A helical minibinder against a bacterial mRNA interferase

The surface that the binder covered on this bacterial mRNA interferase consisted of short strands and neighbouring loops, rich in lysine and arginine, with a patch of phenylalanines to one side. All structures and binding effects described here were predicted by computation rather than measured.

Target sequence: MKRGDIYLVDFEPSVGAEIKKQRPALIISCNEANKHLKTVMAIPFSSKVERVFPFEVFVKKNDSRLDYDSKLKIPQMRAVDKSRLKRYIGTLGNDILEQVEDAIKIHLAID

Starting binder sequence: NEEVRRKIAEAKRRLARAQRRAKRLSRQIQAGIPKADFDLEAFGQLSQTENNSDDADQEIRHYKRKLKRLRAEEAAQ

The two are predicted to dock like this:
Amino acid sequence: MKRGDIYLVDFEPSVGAEIKKQRPALIISCNEANKHLKTVMAIPFSSKVERVFPFEVFVKKNDSRLDYDSKLKIPQMRAVDKSRLKRYIGTLGNDILEQVEDAIKIHLAID
Amino acid sequence: NEEVRRKIAEAKRRLARAQRRAKRLSRQIQAGIPKADFDLEAFGQLSQTENNSDDADQEIRHYKRKLKRLRAEEAAQ
Repeated sequence: MKRGDIYLVDFEPSVGAEIKKQRPALIISCNEANKHLKTVMAIPFSSKVERVFPFEVFVKKNDSRLDYDSKLKIPQMRAVDKSRLKRYIGTLGNDILEQVEDAIKIHLAID
Repeated sequence: NEEVRRKIAEAKRRLARAQRRAKRLSRQIQAGIPKADFDLEAFGQLSQTENNSDDADQEIRHYKRKLKRLRAEEAAQ
């Protein structure tokens, strides 16, 4: 698994407002970490795109290989154990990854 | 057989419930869209409704697949 990959991720068990069930998610942790650690950082997708905030990223279905246009919900980013990754779906291009980086900076108050 | 038919009936009820929930949540999303990019209270409420709506969509897909399997099982008997 590499940075930019999209996997189906099992988020159960979860608590409170955490993402539940199985969702497609983007792997955003760097390749060296992905190679050596037991966890990765994942950002879930939502197909509910009626509103896309500056700390979310819209992704066309053709760019993600998902069934619908979707958005990445950066505020729901979390570390997950690699065993939660169930199925590879696709890989995002660098132009979208740059948008994700910008949204992360907004959410984390970096620069 | 009777057990397969019972499972089909239960899956149909659960599918219908999930479909009604998804419709309700879709209306809530439309009604809750904020005007401002950084209305964080509205964002928080909308984000949770979106999560619930995505959950309902997964339930719909789950029970549709379950019904397809069960109906194939019934037809093979």

The binder's first helix and the start of its second lay against the target's Arg51, Phe53 and Phe55. Further along, the second helix presented acidic and polar side chains to the target's Lys21, Arg23, Lys48, Lys71 and Lys73. Each candidate was made from, and compared with, the best design so far, called the template.

1. The replacements p.Asp37Phe/p.Glu50Arg were predicted to make the binder far less potent than the template. The binder's Asp37 had formed a salt bridge with the target's Arg51, and its Glu50 had paired with the target's Lys71 and Lys73. The candidate could not be placed reliably, so its contacts were unknown. Removing both carboxylates and setting an arginine among lysines plausibly turned attraction into repulsion.

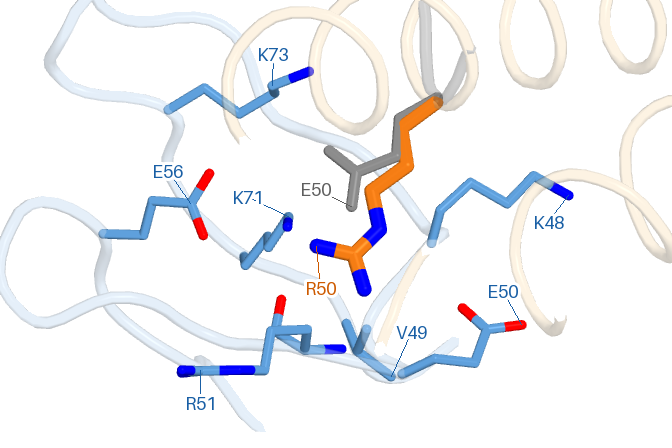
The p.Glu50Arg replacement, laid onto the template's pose near the target's Lys48, Lys71 and Lys73, with the old side chain gray, the new one orange and target residues blue. Throughout, dashed lines are the polar contacts of just the one model drawn; the text counts only contacts that most of the models share.

2. The p.Asp54Glu/p.Gln58Met candidate performed worse than the template in the prediction. The binder's Asp54 had made a salt bridge with the target's Arg23 and hydrogen bonds to its Ser46 and Ser47. Glutamate kept the bonds to that Ser47 but lost the other two, suggesting that charge alone was insufficient without the right length. The binder's Met58 rested against the target's Lys21 and Arg23 but gave up glutamine's hydrogen bond to the backbone of the target's Gln22.

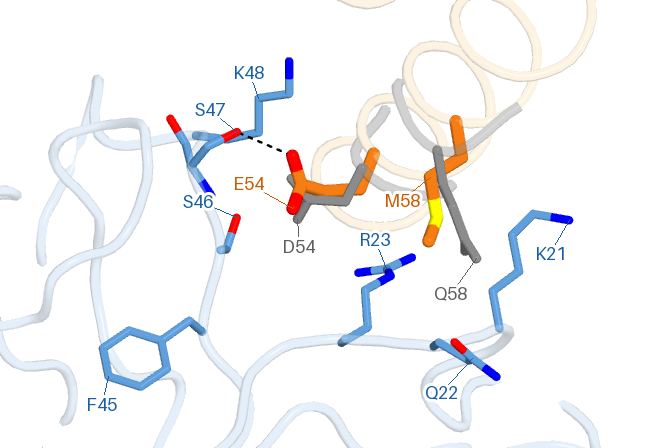
The p.Asp54Glu/p.Gln58Met replacements with the target's Lys21, Gln22, Arg23, Ser46 and Ser47.

3. Following p.Ile29Arg/p.Lys35Tyr, computed affinity decreased sharply, and no dependable bound arrangement emerged. The binder's Ile29 had lain against the target's Lys48 and Glu50, whereas its Lys35 only grazed the target's Arg51. An arginine might have paired with that glutamate, but it also brought positive charge toward the lysine and removed a compact nonpolar contact.

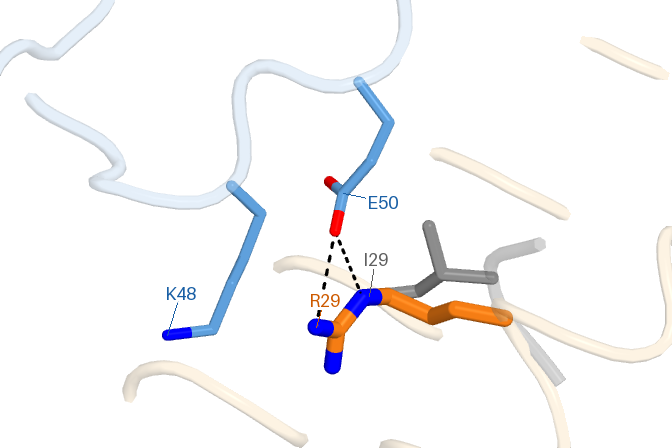
The p.Ile29Arg replacement beside the target's Lys48 and Glu50.

4. Carrying p.Ala36Tyr/p.Asn51Tyr, the binder was expected to attach less firmly. Its Tyr36 preserved a backbone hydrogen bond to the target's Arg51. Its Tyr51 leaned on the target's Ile19, Lys73 and Gln76 and bonded to the last, but lost asparagine's hydrogen bonds to the target's Arg23 and Lys73. The binder's Ser47 also lost its backbone bond to that lysine, so the ring may have disturbed a closely fitted polar site.

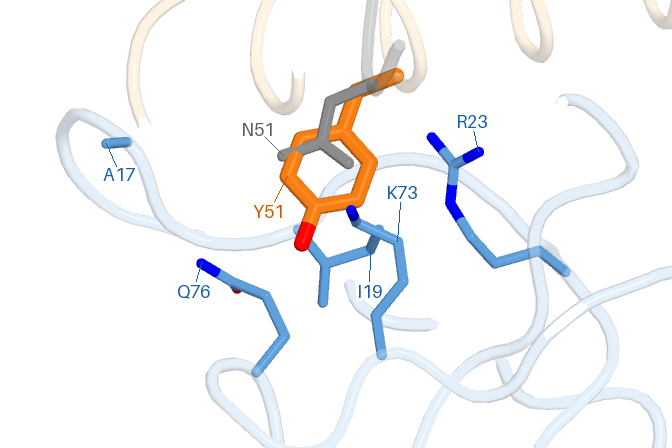
The p.Asn51Tyr replacement among the target's Ile19, Arg23, Lys73 and Gln76.

5. The change p.Leu40Ile/p.Ser53Glu left the modelled hold on the target much looser, with the binder's position uncertain. The binder's Leu40 had touched the target's Phe55, and its Ser53 had hydrogen-bonded to the target's Lys48. Glutamate beside lysine looked complementary, and leucine to isoleucine is conservative, so the earlier contacts offered no clear explanation.

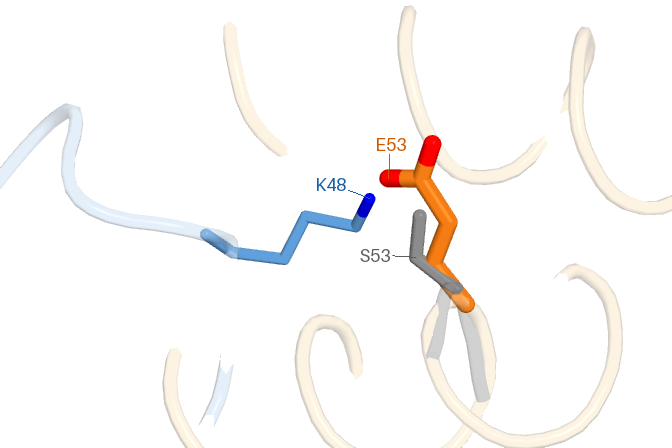
The p.Ser53Glu replacement next to the target's Lys48.

6. With p.Phe38Lys/p.Leu40Trp/p.Asn51Asp, the predicted complex seemed more tightly bound, and this candidate became the template. The binder's Asp51 kept its backbone hydrogen bond to the target's Arg23 and exchanged a neutral bond to the target's Lys73 for a salt bridge. It also reached the target's Gln76 and Ile19. The binder's Trp40 still lay on the target's Phe55, while Lys38 abandoned phenylalanine's contacts with the target's Pro54, Phe55 and Ile106. The binder's Pro34 and Ala36 lost their backbone bonds to the target's Arg51. Adding charge without bulk beside a lysine was a plausible source of the gain, although no replacement was tested alone.

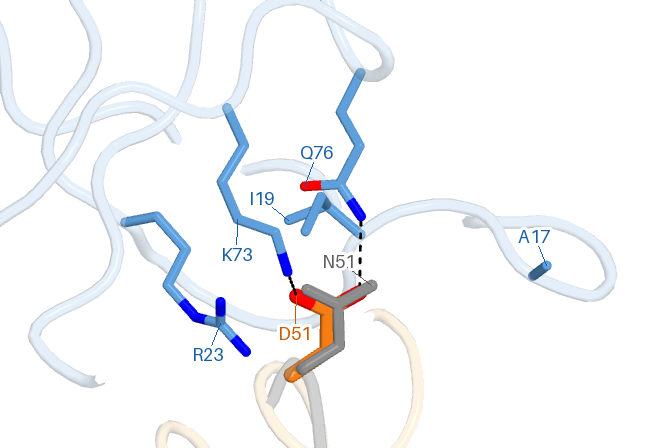
The p.Asn51Asp replacement among the target's Ile19, Arg23, Lys73 and Gln76.

7. The pair p.Ile33Arg/p.Asp37Glu was predicted to render the binder much less potent than the new template, and yielded no trustworthy pose. The binder's Ile33 had rested on the target's Glu50 and Arg51, with its Asp37 bridging to the same arginine. A second arginine there may have been repelled, and the longer acid may have fitted the bridge poorly.

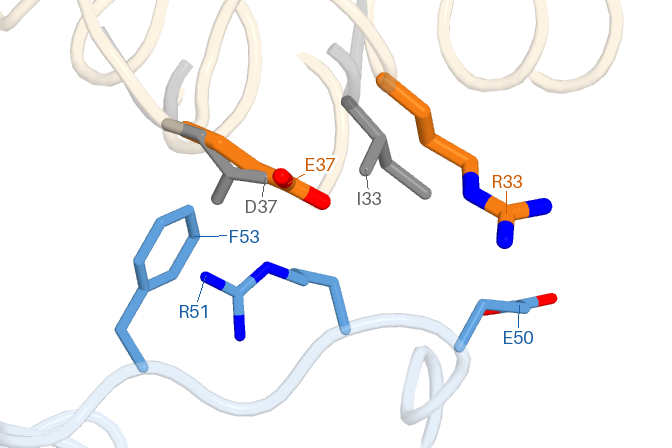
The p.Ile33Arg/p.Asp37Glu replacements near the target's Glu50, Arg51 and Phe53.

8. Against the target, the p.Ile33Leu/p.Ala36Gly candidate fared far worse in the model. Unlike isoleucine, the binder's Leu33 kept no lasting contact with the target's Glu50 or Arg51, and its Gly36 lost alanine's slight touch on the target's Phe53. The salt bridge from the binder's Asp37 disappeared too. Isoleucine's branching may have mattered, or glycine may have loosened the helix carrying these contacts.

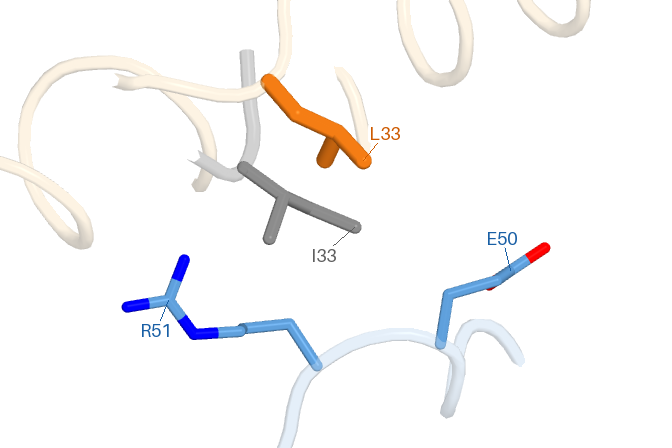
The p.Ile33Leu replacement beside the target's Glu50 and Arg51.

9. Predicted affinity fell after p.Gln48Ile/p.Asp54Leu. The binder's Gln48 had scarcely reached the target's Ala17, and isoleucine made no stable contact. Its Leu54 still sat against the target's Arg23 and Ser46, but could form neither aspartate's salt bridge nor its hydrogen bonds to the target's serines. Filling this site probably did not compensate for leaving its polar groups unpartnered.

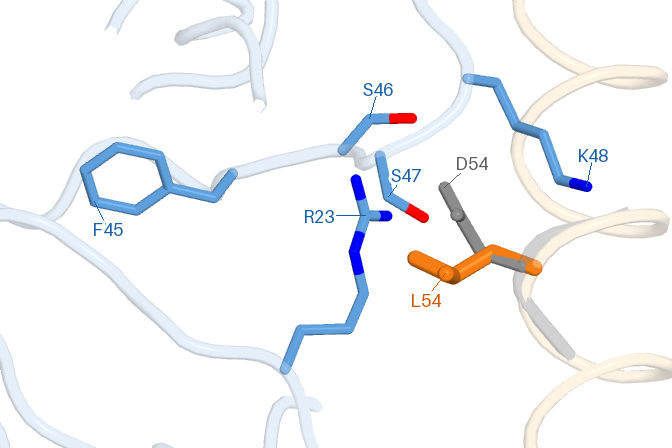
The p.Asp54Leu replacement among the target's Arg23, Ser46, Ser47 and Lys48.

10. Bearing p.Ala36Gln/p.Glu50Asp/p.Asp57Glu, the binder was expected to attach far less firmly, and its placement was unresolved. Its Ala36 had been peripheral, but its Glu50 had bridged the target's Lys71 and Lys73, and its Asp57 the target's Lys48. Both acids kept their charge, one shortened and one lengthened, which hinted that reach mattered. An effect of the glutamine could not be excluded.

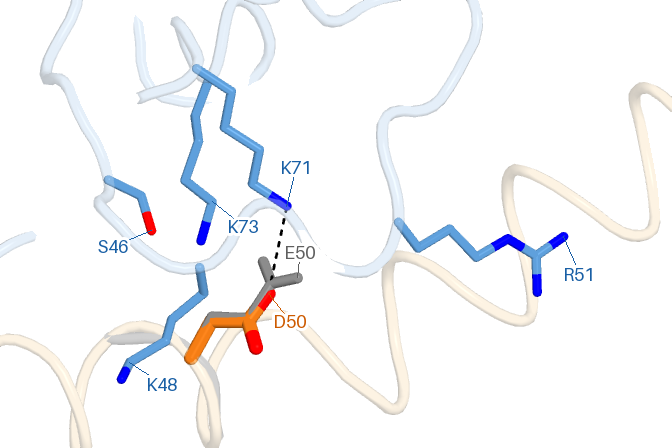
The p.Glu50Asp replacement near the target's Lys48, Lys71 and Lys73.

11. The effect of p.Gln30Met/p.Phe43Glu was a looser computed hold on the target. The binder's Met30 made fuller contact with the target's Glu50 than glutamine had. Its Glu43 still touched the target's Phe53 and Phe55, but now offered a carboxylate where an aromatic ring had been. Confining a charge against nonpolar rings probably cost favourable interactions with water.

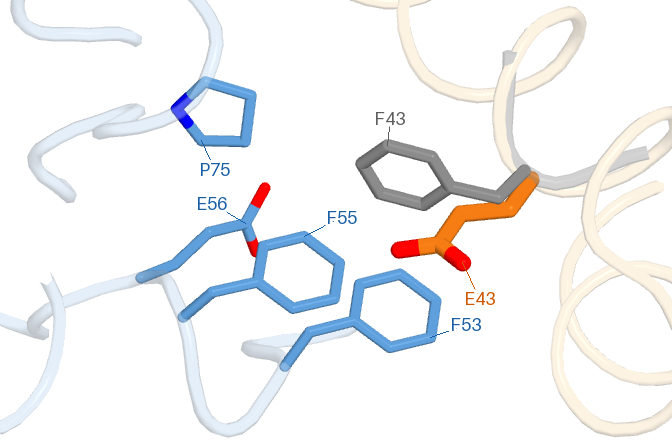
The p.Phe43Glu replacement beside the target's Phe53, Phe55, Glu56 and Pro75.

12. With p.Ile29His/p.Asp51Gln, the modelled complex seemed much more loosely bound. The binder's His29 retained contact with the target's Glu50 but not its Lys48, from which the binder's Ser53 also lost a hydrogen bond. The binder's Gln51 bonded to the backbone of the target's Ala17 and Glu18, relinquishing the target's Lys73 and Gln76. The new bonds apparently could not offset weaker engagement of both lysines.

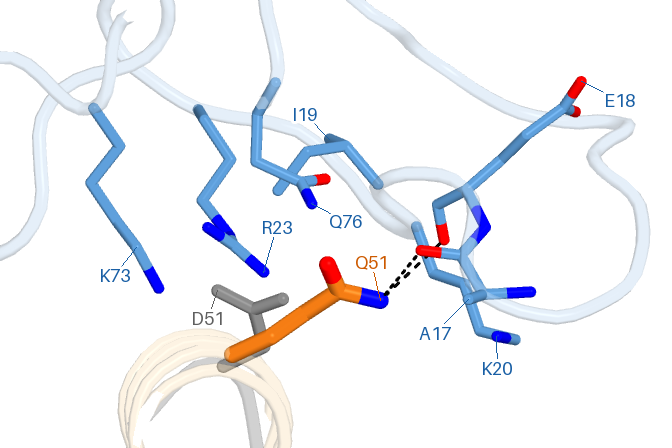
The p.Asp51Gln replacement with the target's Ala17, Glu18, Ile19, Lys73 and Gln76.

13. The replacements p.Gln30Met/p.Asp55Glu were predicted to leave the binder about as potent as the template, which was retained. The binder's Met30 again lay on the target's Glu50. Its Glu55 merely brushed the target's Lys20, losing aspartate's contact with the target's Lys21 and salt bridge to Arg23. That bridge therefore appeared dispensable, unless methionine compensated. The result also pointed to p.Phe43Glu as the likelier liability in candidate 11.

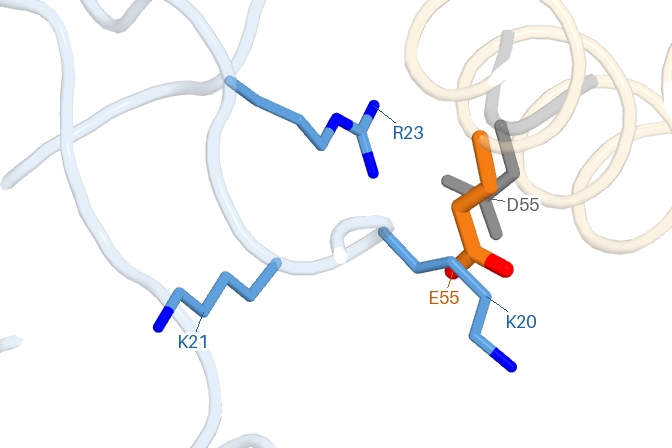
The p.Asp55Glu replacement near the target's Lys20, Lys21 and Arg23.

14. The p.Ala36Leu/p.Asp37Lys candidate performed far below the template in the computation and found no convincing position on the target. The binder's Ala36 had only skimmed the target's Phe53, while its Asp37 had paired with the target's Arg51. Lysine reversed that charge, making repulsion a reasonable inference, though the larger leucine could also have contributed.

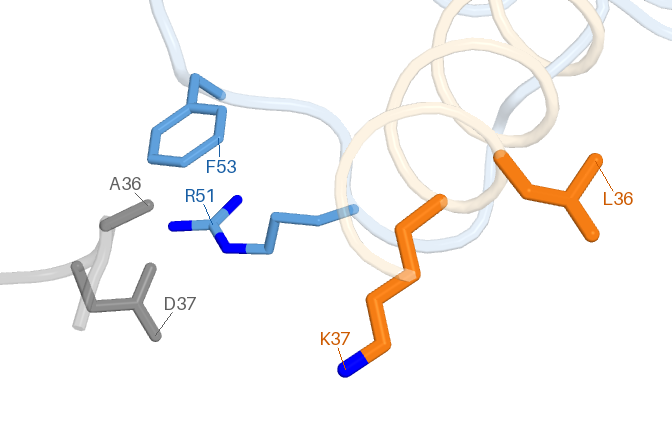
The p.Ala36Leu/p.Asp37Lys replacements, laid onto the template's pose by the target's Arg51 and Phe53.

15. Expected affinity dropped steeply following p.Glu50Pro/p.Gln58Asn, and the bound geometry was uncertain. Proline removed the binder's carboxylate from the target's Lys71 and Lys73, and, lacking an amide hydrogen, probably disrupted the second helix. The binder's shorter Asn58 may also have missed the backbone of the target's Gln22, which glutamine had reached.

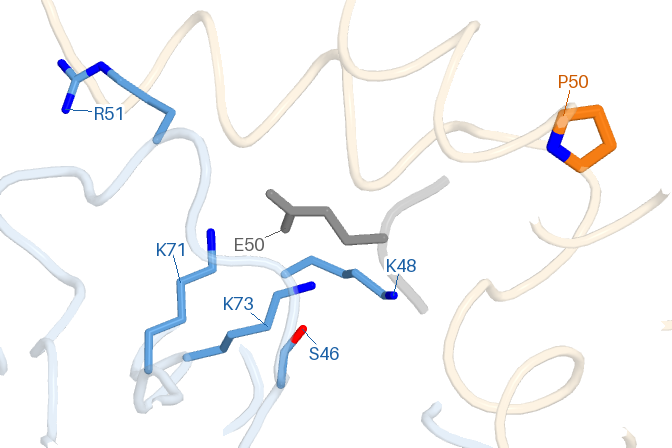
The p.Glu50Pro replacement, laid onto the template's pose near the target's Lys48, Lys71 and Lys73.

16. Carrying p.Ile29Tyr/p.Asp51Thr, the binder was predicted to attach much less firmly. Its Tyr29 kept isoleucine's contacts and added a hydrogen bond to the backbone of the target's Glu50, but the binder's Ile33 lost touch with the target's Arg51, and its Leu46 with the target's Phe53. The binder's Thr51 held the target's Lys73 by a neutral hydrogen bond in place of a salt bridge. Lost charge and displaced packing may both have contributed.

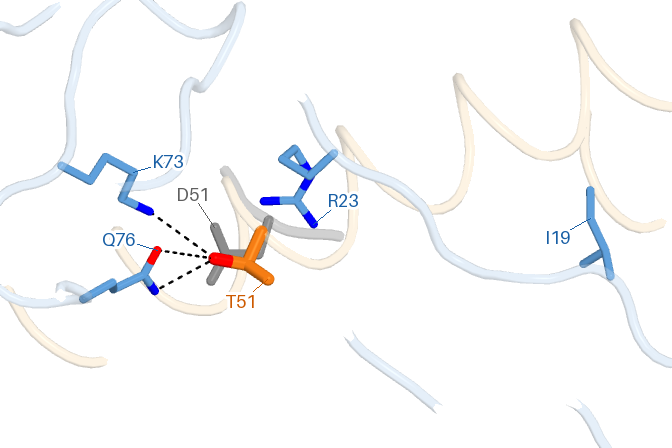
The p.Asp51Thr replacement among the target's Ile19, Arg23, Lys73 and Gln76.

17. The change p.Glu50Ala/p.Asp54Asn/p.Arg61Tyr greatly loosened the computed hold, leaving no credible pose. The binder's Arg61 had been marginal, just reaching the target's Tyr68. The other replacements neutralized the acids facing the target's Lys71, Lys73 and Arg23, which probably stripped much of the attraction from the centre of the interface.

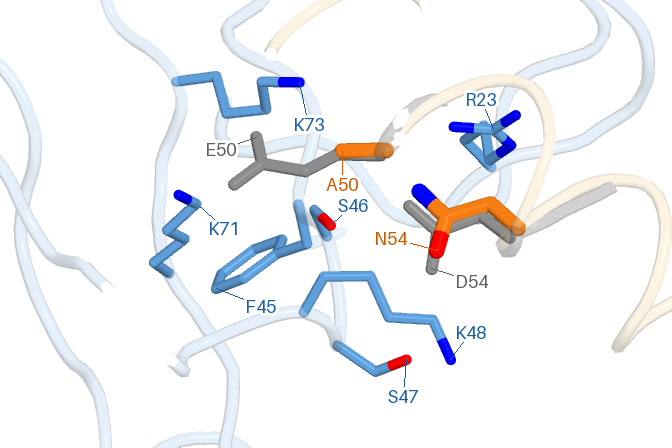
The p.Glu50Ala/p.Asp54Asn replacements, laid onto the template's pose by the target's Arg23, Ser46, Ser47, Lys71 and Lys73.

18. With p.Gln30Asn/p.Asp55Trp, the predicted complex seemed more tightly bound, and the candidate became the template. The binder's Asn30 remained at the fringe of the target's Glu50. Its Trp55 gave up the salt bridge to the target's Arg23 but lay against Lys21, whose methylene chain suits a broad ring. The binder's Asp51 lost its backbone bond to that arginine, while its His62 gained a hydrogen bond and its Lys66 a salt bridge to the target's Glu18. The gain may have come from this extended interface, though neither replacement was isolated.

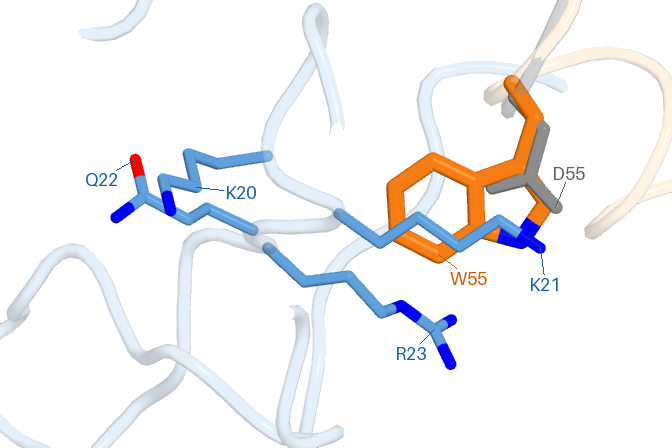
The p.Asp55Trp replacement beside the target's Lys20, Lys21, Gln22 and Arg23.

Candidate 18 was the best overall, with a confidently modelled interface and much stronger predicted binding than the starting design. It combined candidates 6 and 18 as p.Gln30Asn/p.Phe38Lys/p.Leu40Trp/p.Asn51Asp/p.Asp55Trp.

Final binder sequence: NEEVRRKIAEAKRRLARAQRRAKRLSRQINAGIPKADKDWEAFGQLSQTEDNSDWADQEIRHYKRKLKRLRAEEAAQ

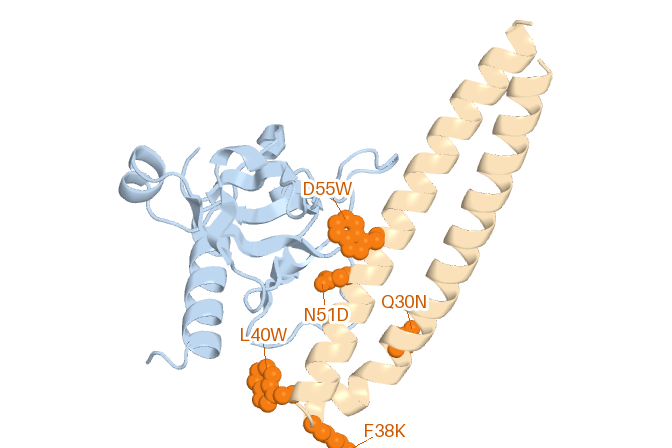
The final complex, with the target pale blue, the binder pale orange and side chains differing from the start as orange spheres.

Although replacements were always tested in groups, the predictions favored a binder with acids of particular lengths along its second helix. These were Glu50 for the target's Lys71 and Lys73, Asp51 for its Arg23, Lys73 and Gln76, Asp54 for its Ser46 and Ser47, and Asp57, beside Ser53, for its Lys48. On the first helix they favored Asp37 opposite the target's Arg51, with compact isoleucines at positions 29 and 33.

Aromatic side chains at binder positions 40 and 43 suited the target's phenylalanine patch. Tryptophan at position 55 suited the target's Lys21, with the binder's His62 and Lys66 reaching the target's Glu18, while binder positions 30 and 38 appeared permissive. The predictions disfavored neutralizing, reversing or resizing the favored acids, enlarging the isoleucines, placing charge against the phenylalanines, and introducing proline or glycine into the contacting helices.